An arginine stood on a helix at the binding site, with a phenylalanine and a lysine of the starting nanobody resting against it. It belonged to our target, a bacterial mRNA interferase toxin of the RelE/StbE family. Every structure and binding effect here was computed rather than measured, and any could be mistaken.

Target: MEIVKTKSFVKDYRKLPDEIKRRTVKALRLFAENPHHPSLHTKKTKGEVLEGYGNVFEGRITRDYRFLFLVRRDTCFLLRCDKHDVFFK

Starting nanobody: QVQLVESGGGLVQAGGSLKVSCAASGRTFKFFIMAWFRQAPGKEREFVSGIDWFDSIDYADSVKGRFTISRDNTKNTVSLQMDSLKPEDTAVYYCAAAKEYTSEPPLESKYDYWGQGTQVTVSS

Numbering ran sequentially along each chain, with no antibody scheme. Every replacement was made in the nanobody, on the incumbent, meaning the best design so far.

## Trial 1: K30G and F31Q

We began in CDR1 with K30G and F31Q. K30 had hydrogen-bonded to the backbone of target I3, while F31 lay against target I3, L28 and R29. The predicted effect was strongly negative, and no reliable binding arrangement emerged. Losing both a hydrogen-bond donor and a hydrophobic ring plausibly loosened the loop's hold.

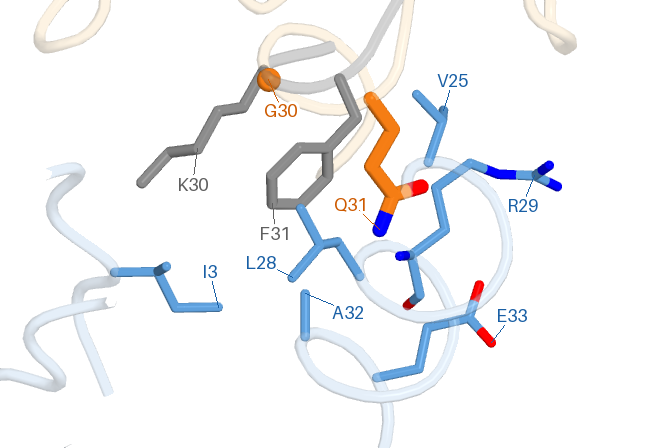
F31Q and K30G, overlaid on the earlier pose near target I3, L28 and R29, with old side chains gray, new ones orange and target residues blue. These views use one predicted model apiece and draw its polar contacts as dashes; the description keeps to bonds found in a majority of the models.

## Trial 2: D55S

In CDR2, D55S replaced an aspartate that formed a salt bridge with target K5. The calculation heavily disfavored it. Serine only grazed target R14, and the nanobody's K99 left target R29. This lone replacement suggested that the charge pair helped seat the whole binder.

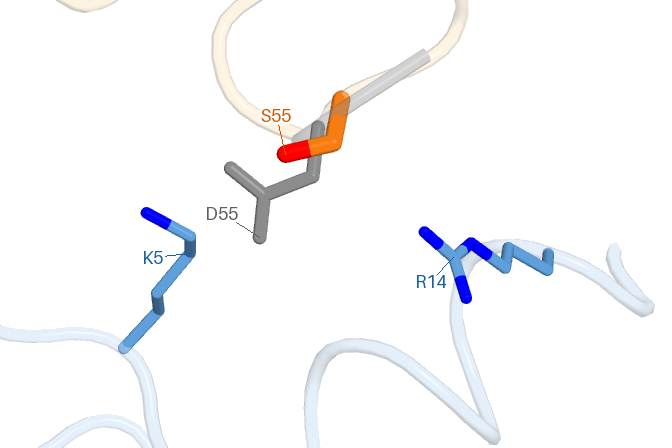
D55S with target K5 and R14.

## Trial 3: T28N and W53F

Next came T28N and W53F. T28 had touched target E33, while W53 covered target V4, K5 and L78 and made a backbone hydrogen bond to K5. The predicted effect was neutral, so the incumbent stayed. N28 met target A32, and F53 kept only the K5 contacts. New packing, of F32 against target R29 and F54 against target L28, may have compensated.

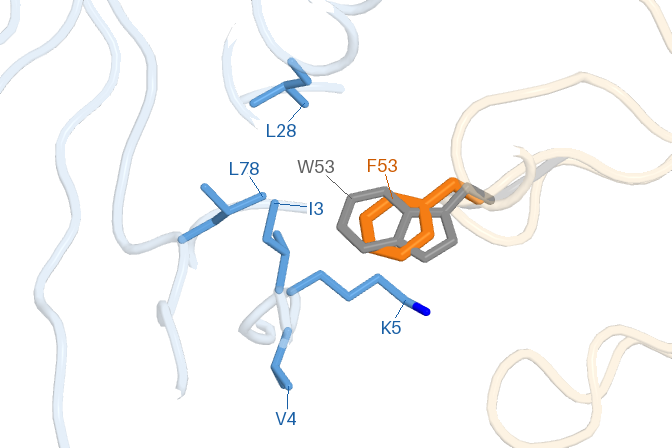
W53F near target V4, K5 and L78.

## Trial 4: F31W and K99D

F31W enlarged the ring beside target I3, L28 and R29, and K99D reversed a CDR3 charge that lay against the likewise positive R29. This pair was sharply disfavored by the calculation, which could not place the binder with confidence. An acid facing arginine looked sensible, but tryptophan may have crowded the patch, or lysine's long chain may have been missed.

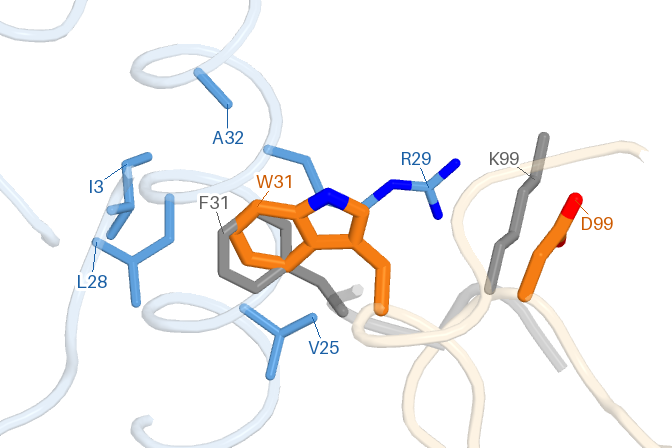
F31W and K99D near target I3, L28 and R29.

## Trial 5: K30R, S56T and P106D

K30R changed the residue bonded to the backbone of target I3, while S56T and P106D changed residues without steady target contact. The predicted effect was positive, and all three entered the incumbent. R30 lay against I3, T56 brushed target R14, D106 stayed clear, and F54 gained target L28. Arginine's broad end may have covered the strand better, though this trial did not isolate it.

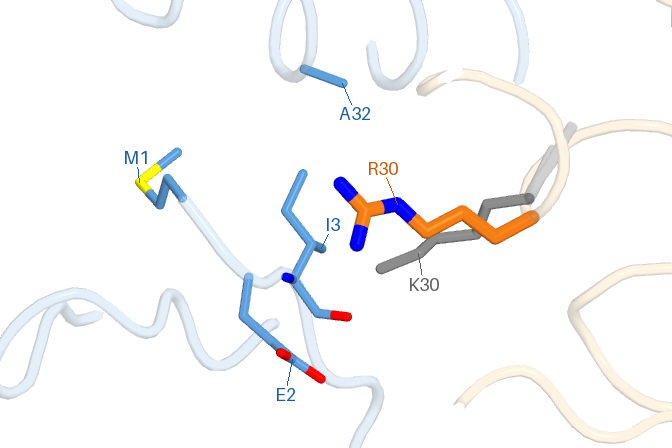
K30R beside target M1, E2 and I3.

## Trial 6: F32L, D52A and Y101N

F32L and D52A altered light contacts with target R29 and Y13, respectively. Y101N replaced a CDR3 tyrosine that hydrogen-bonded to target D18 and lay along D18, K21 and R22. The calculation strongly disfavored the set and gave no dependable complex. Asparagine probably could not span that surface, although the other replacements may also have unsettled the loops.

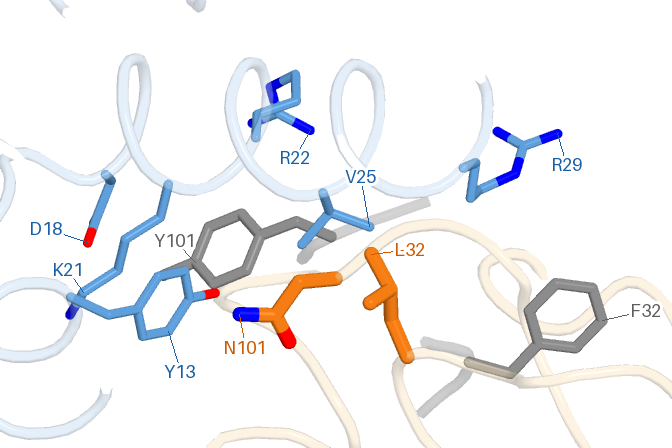
Y101N and F32L, overlaid on the earlier pose near target D18, K21, R22 and R29.

## Trial 7: W53F and S103P

W53F returned, now with S103P. W53 had rested on target I3, K5 and L78, with its backbone bond to K5, and S103 skimmed target D18. The calculation had no real preference, and neither was kept. F53 retained the K5 contacts, P103 still skimmed D18, and K99 gained a backbone hydrogen bond to target R29. Tryptophan's extra bulk seemed dispensable.

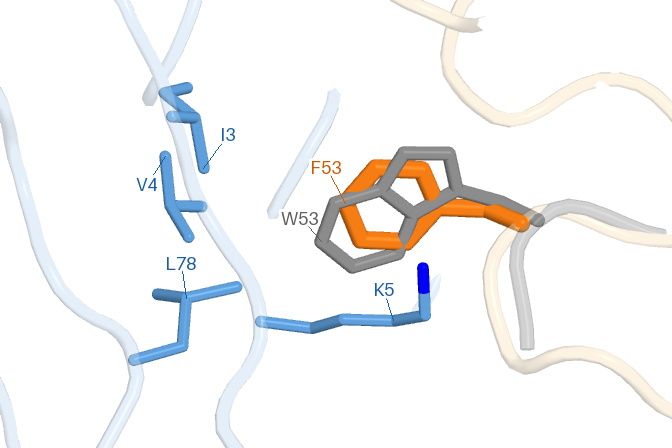
W53F beside target I3, K5 and L78.

## Trial 8: F31V, F54W and T56Y

F31V shrank the side chain against target I3, L28 and R29. F54W enlarged one that nestled among target F9, Y13 and L28 and made a backbone bond to R14, and T56Y enlarged one that brushed R14. The predicted effect was very negative, leaving the binding position uncertain. One hydrophobic patch may have been underfilled and the other overfilled.

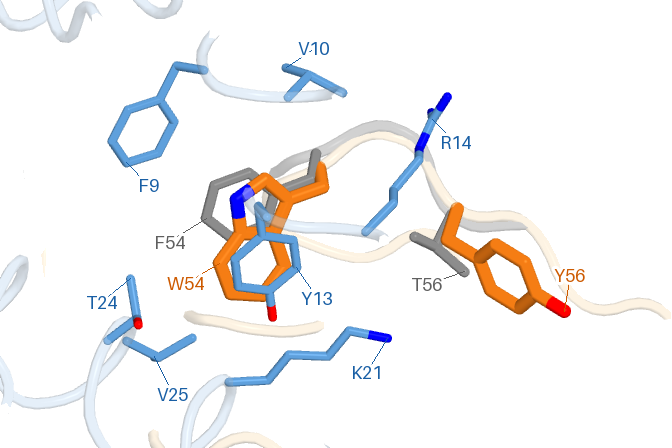
F54W and T56Y, overlaid on the earlier pose near target F9, Y13 and R14.

## Trial 9: F31P

F31P alone replaced the ring that met target I3, L28 and R29. It was severely disfavored by the calculation, and no trustworthy arrangement remained. Position 31 evidently mattered in its own right, though proline could have distorted the backbone as well as removing aromatic packing.

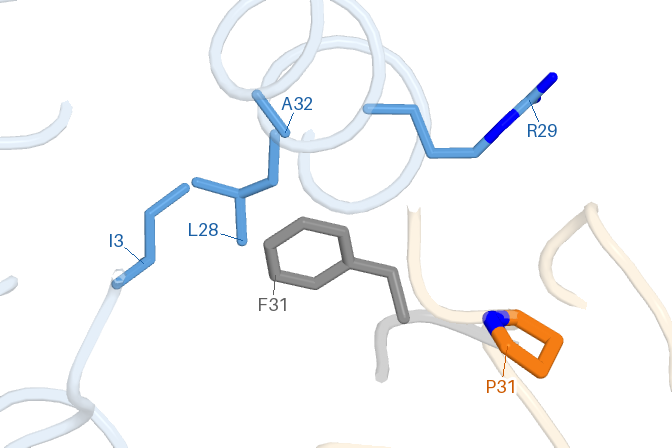
F31P, overlaid on the earlier pose beside target I3, L28, R29 and A32.

## Trial 10: F31Y and F32Y

F31Y and F32Y added hydroxyls to two rings, the first against target I3, L28 and R29, the second just reaching R29. The predicted effect was large and negative, with no convincing fit. A hydroxyl at 31 may have lacked room or a polar partner, but F32Y could have shared the blame.

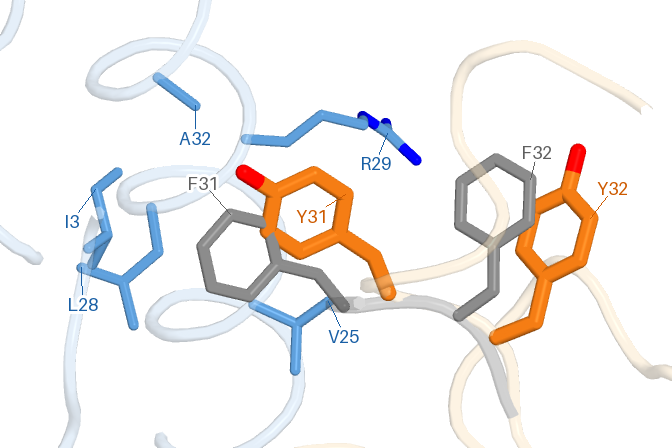
F31Y and F32Y near target I3, L28 and R29.

## Trial 11: T28D

T28D put an acid at the edge of CDR1, where threonine now only grazed target E33. The calculation favored it, and it joined the incumbent. D28 lightly touched target A32, and K99 gained a backbone hydrogen bond to target R29. So faint a direct contact explained little, and the benefit may have come through loop positioning.

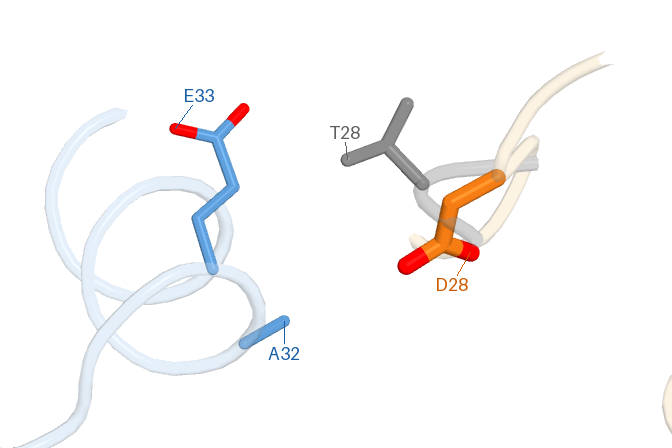
T28D near target A32 and E33.

## Trial 12: W53F and D58N

W53F was now paired with D58N. W53 still lay on target I3, K5 and L78, bonded to K5 through the backbone, while D58 had no lasting target contact. This time the predicted effect was positive, and both were carried forward. F53 kept the bond and packing with K5 and also held L78, N58 stayed clear, and F31 gained target A32. Since earlier pairs containing W53F had been neutral, D58N or the changed background may have contributed.

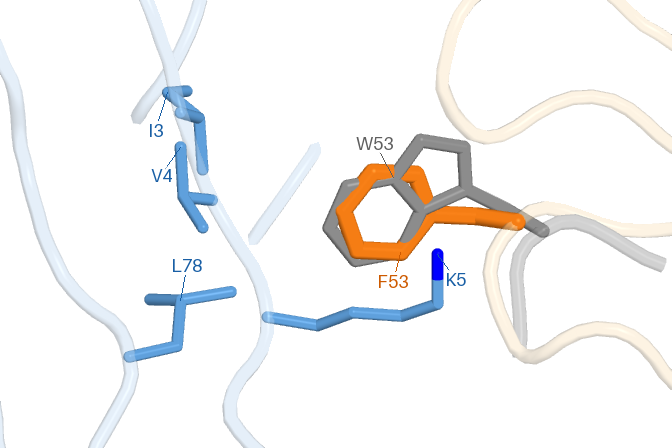
W53F with target I3, V4, K5 and L78.

## Trial 13: F53E and Y101W

F53E put a charge in place of the ring against target K5 and L78. Y101W replaced the tyrosine that now lay along target D18, K21, R22 and V25, hydrogen-bonding to D18 and, through the backbone, R22. Strongly disfavored by the calculation, the variant had no settled position. Glutamate probably suited L78 poorly, and tryptophan lacked the hydroxyl likely to serve D18.

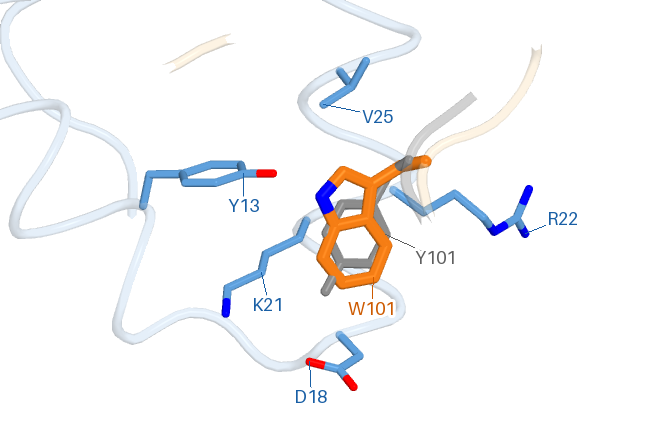
Y101W near target D18, K21, R22 and V25.

## Trial 14: R30K

R30K restored the original lysine, where arginine had come to hydrogen-bond with the backbone of target M1 and rest against I3. The predicted effect was strongly negative. K30 scarcely reached I3, D28 sat near the like-charged target E33, and K99 lost its packing against target R29. Positive charge alone was insufficient in this background, suggesting that arginine's reach and hydrogen bonding mattered.

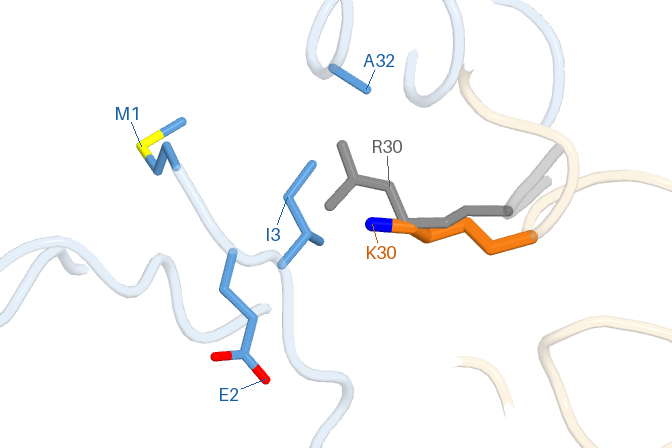
R30K beside target M1, E2 and I3.

## Trial 15: R30I, F32H and S103P

R30I removed the same arginine from target M1 and I3, while F32H and S103P altered faint contacts with target R29 and D18, respectively. The calculation disfavored the combination. I30 only brushed I3, the faint contacts persisted, and F31 lost target A32. The missing bond to M1 was a plausible cause, though the contacts did not explain why the setback was milder than with lysine.

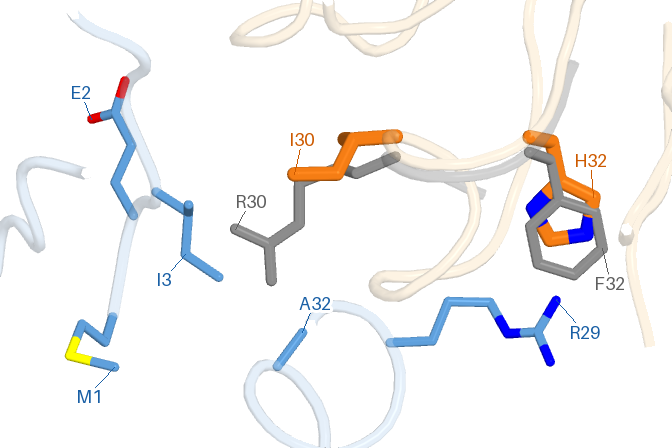
R30I and F32H near target M1, I3 and R29.

## Trial 16: D28P, D55S and T56V

D28P and T56V changed residues that skimmed target A32 and R14, respectively, and D55S replaced the salt-bridge partner of target K5. A large negative effect was predicted, with no credible placement of the binder. D55S had been costly alone, so the lost charge pair was the leading suspect.

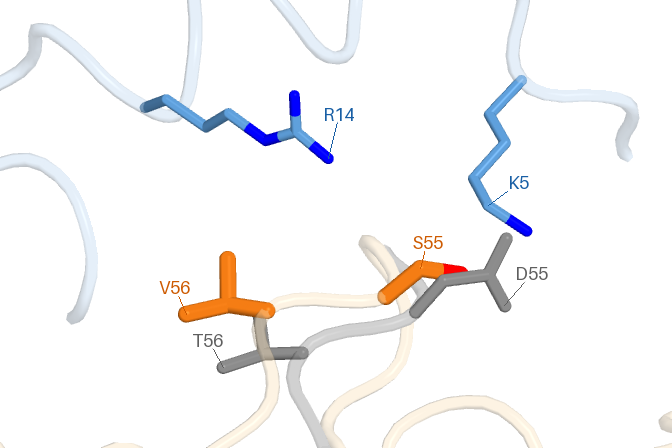
D55S and T56V with target K5 and R14.

## Trial 17: F31L and Y101V

F31L and Y101V exchanged rings for aliphatic side chains, one against target I3, L28 and A32, the other along the target helix from D18 to V25. The calculation heavily disfavored them, and the complex became uncertain. Hydrophobicity alone apparently could not replace both flat rings and the side-chain bond to D18.

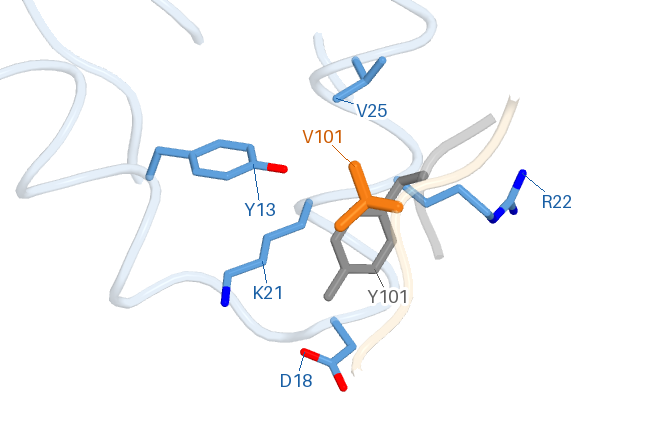
Y101V near target D18, K21, R22 and V25.

## Trial 18: F31G, Y101G and S103Y

F31G and Y101G stripped those same rings from the target's I3 patch and D18 helix, while S103Y added one where serine grazed D18. The predicted effect was deeply negative, and no firm arrangement appeared. The new tyrosine did not make up for what was probably lost packing and added loop flexibility.

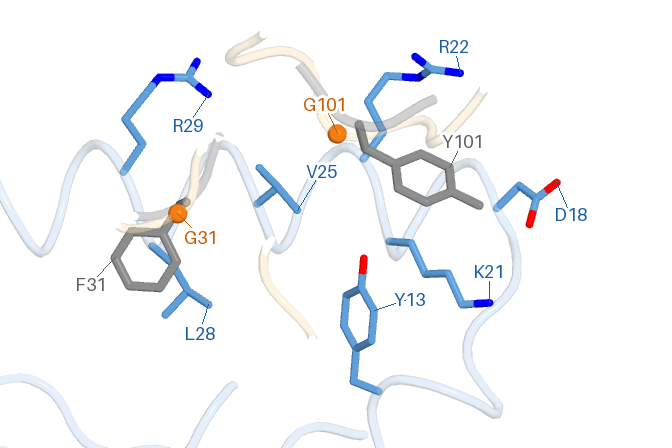
Y101G and F31G, overlaid on the earlier pose near target D18, R22, V25 and L28.

## Trial 19: F53L and Y101S

F53L replaced the ring against target K5 and L78, and Y101S shortened the residue bonded to target D18 and R22. The pair was strongly disfavored by the calculation, which found no secure fit. Serine kept a hydroxyl but probably lacked the reach to use it, and leucine's share remained unknown.

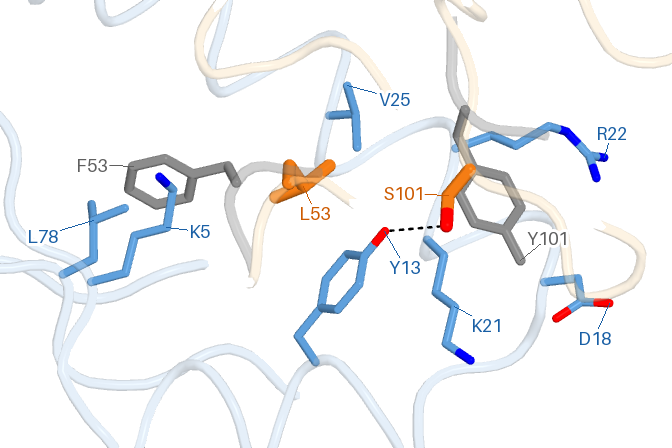
Y101S and F53L near target K5, D18, R22 and L78.

## The design and its site

The best design overall came from trial 12 and carried T28D, K30R, W53F, S56T, D58N and P106D. It was favored far above the start by the calculation, with a confidently modelled interface.

Final nanobody: QVQLVESGGGLVQAGGSLKVSCAASGRDFRFFIMAWFRQAPGKEREFVSGIDFFDTINYADSVKGRFTISRDNTKNTVSLQMDSLKPEDTAVYYCAAAKEYTSEPDLESKYDYWGQGTQVTVSS

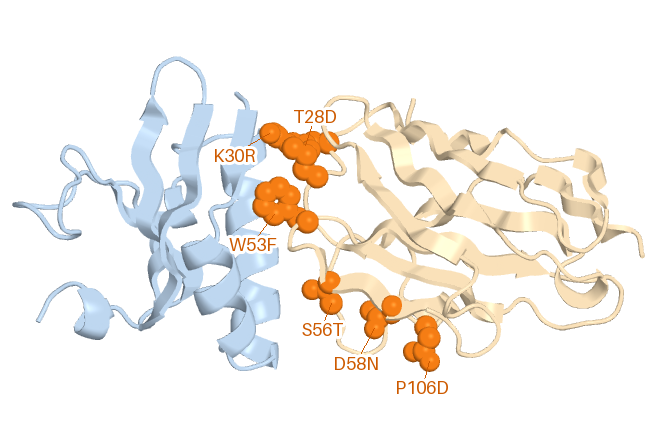
The whole final complex, with the target pale blue, the binder pale orange and side chains differing from the start as orange spheres.

The predictions favored an interface built on aromatic rings: F31 against target I3, L28 and A32; F53 against target K5 and L78; F54 among target F9, Y13 and L28; and Y101 along the target helix, bonded to D18. Of these, only position 31 was changed alone, so the case for the others rested on contacts and combined replacements. Position 53 also accommodated tryptophan.

Around the rings, single replacements supported arginine at 30 for the target's M1 backbone and I3, aspartate at 55 for target K5, and aspartate at the peripheral position 28. The nanobody's R27 and K99 remained near the like-charged target R29, with no evidence that removing those charges would help. The predictions argued against losing the K5 salt bridge or shortening R30, and every variant that altered F31, F54 or Y101 was strongly disfavored.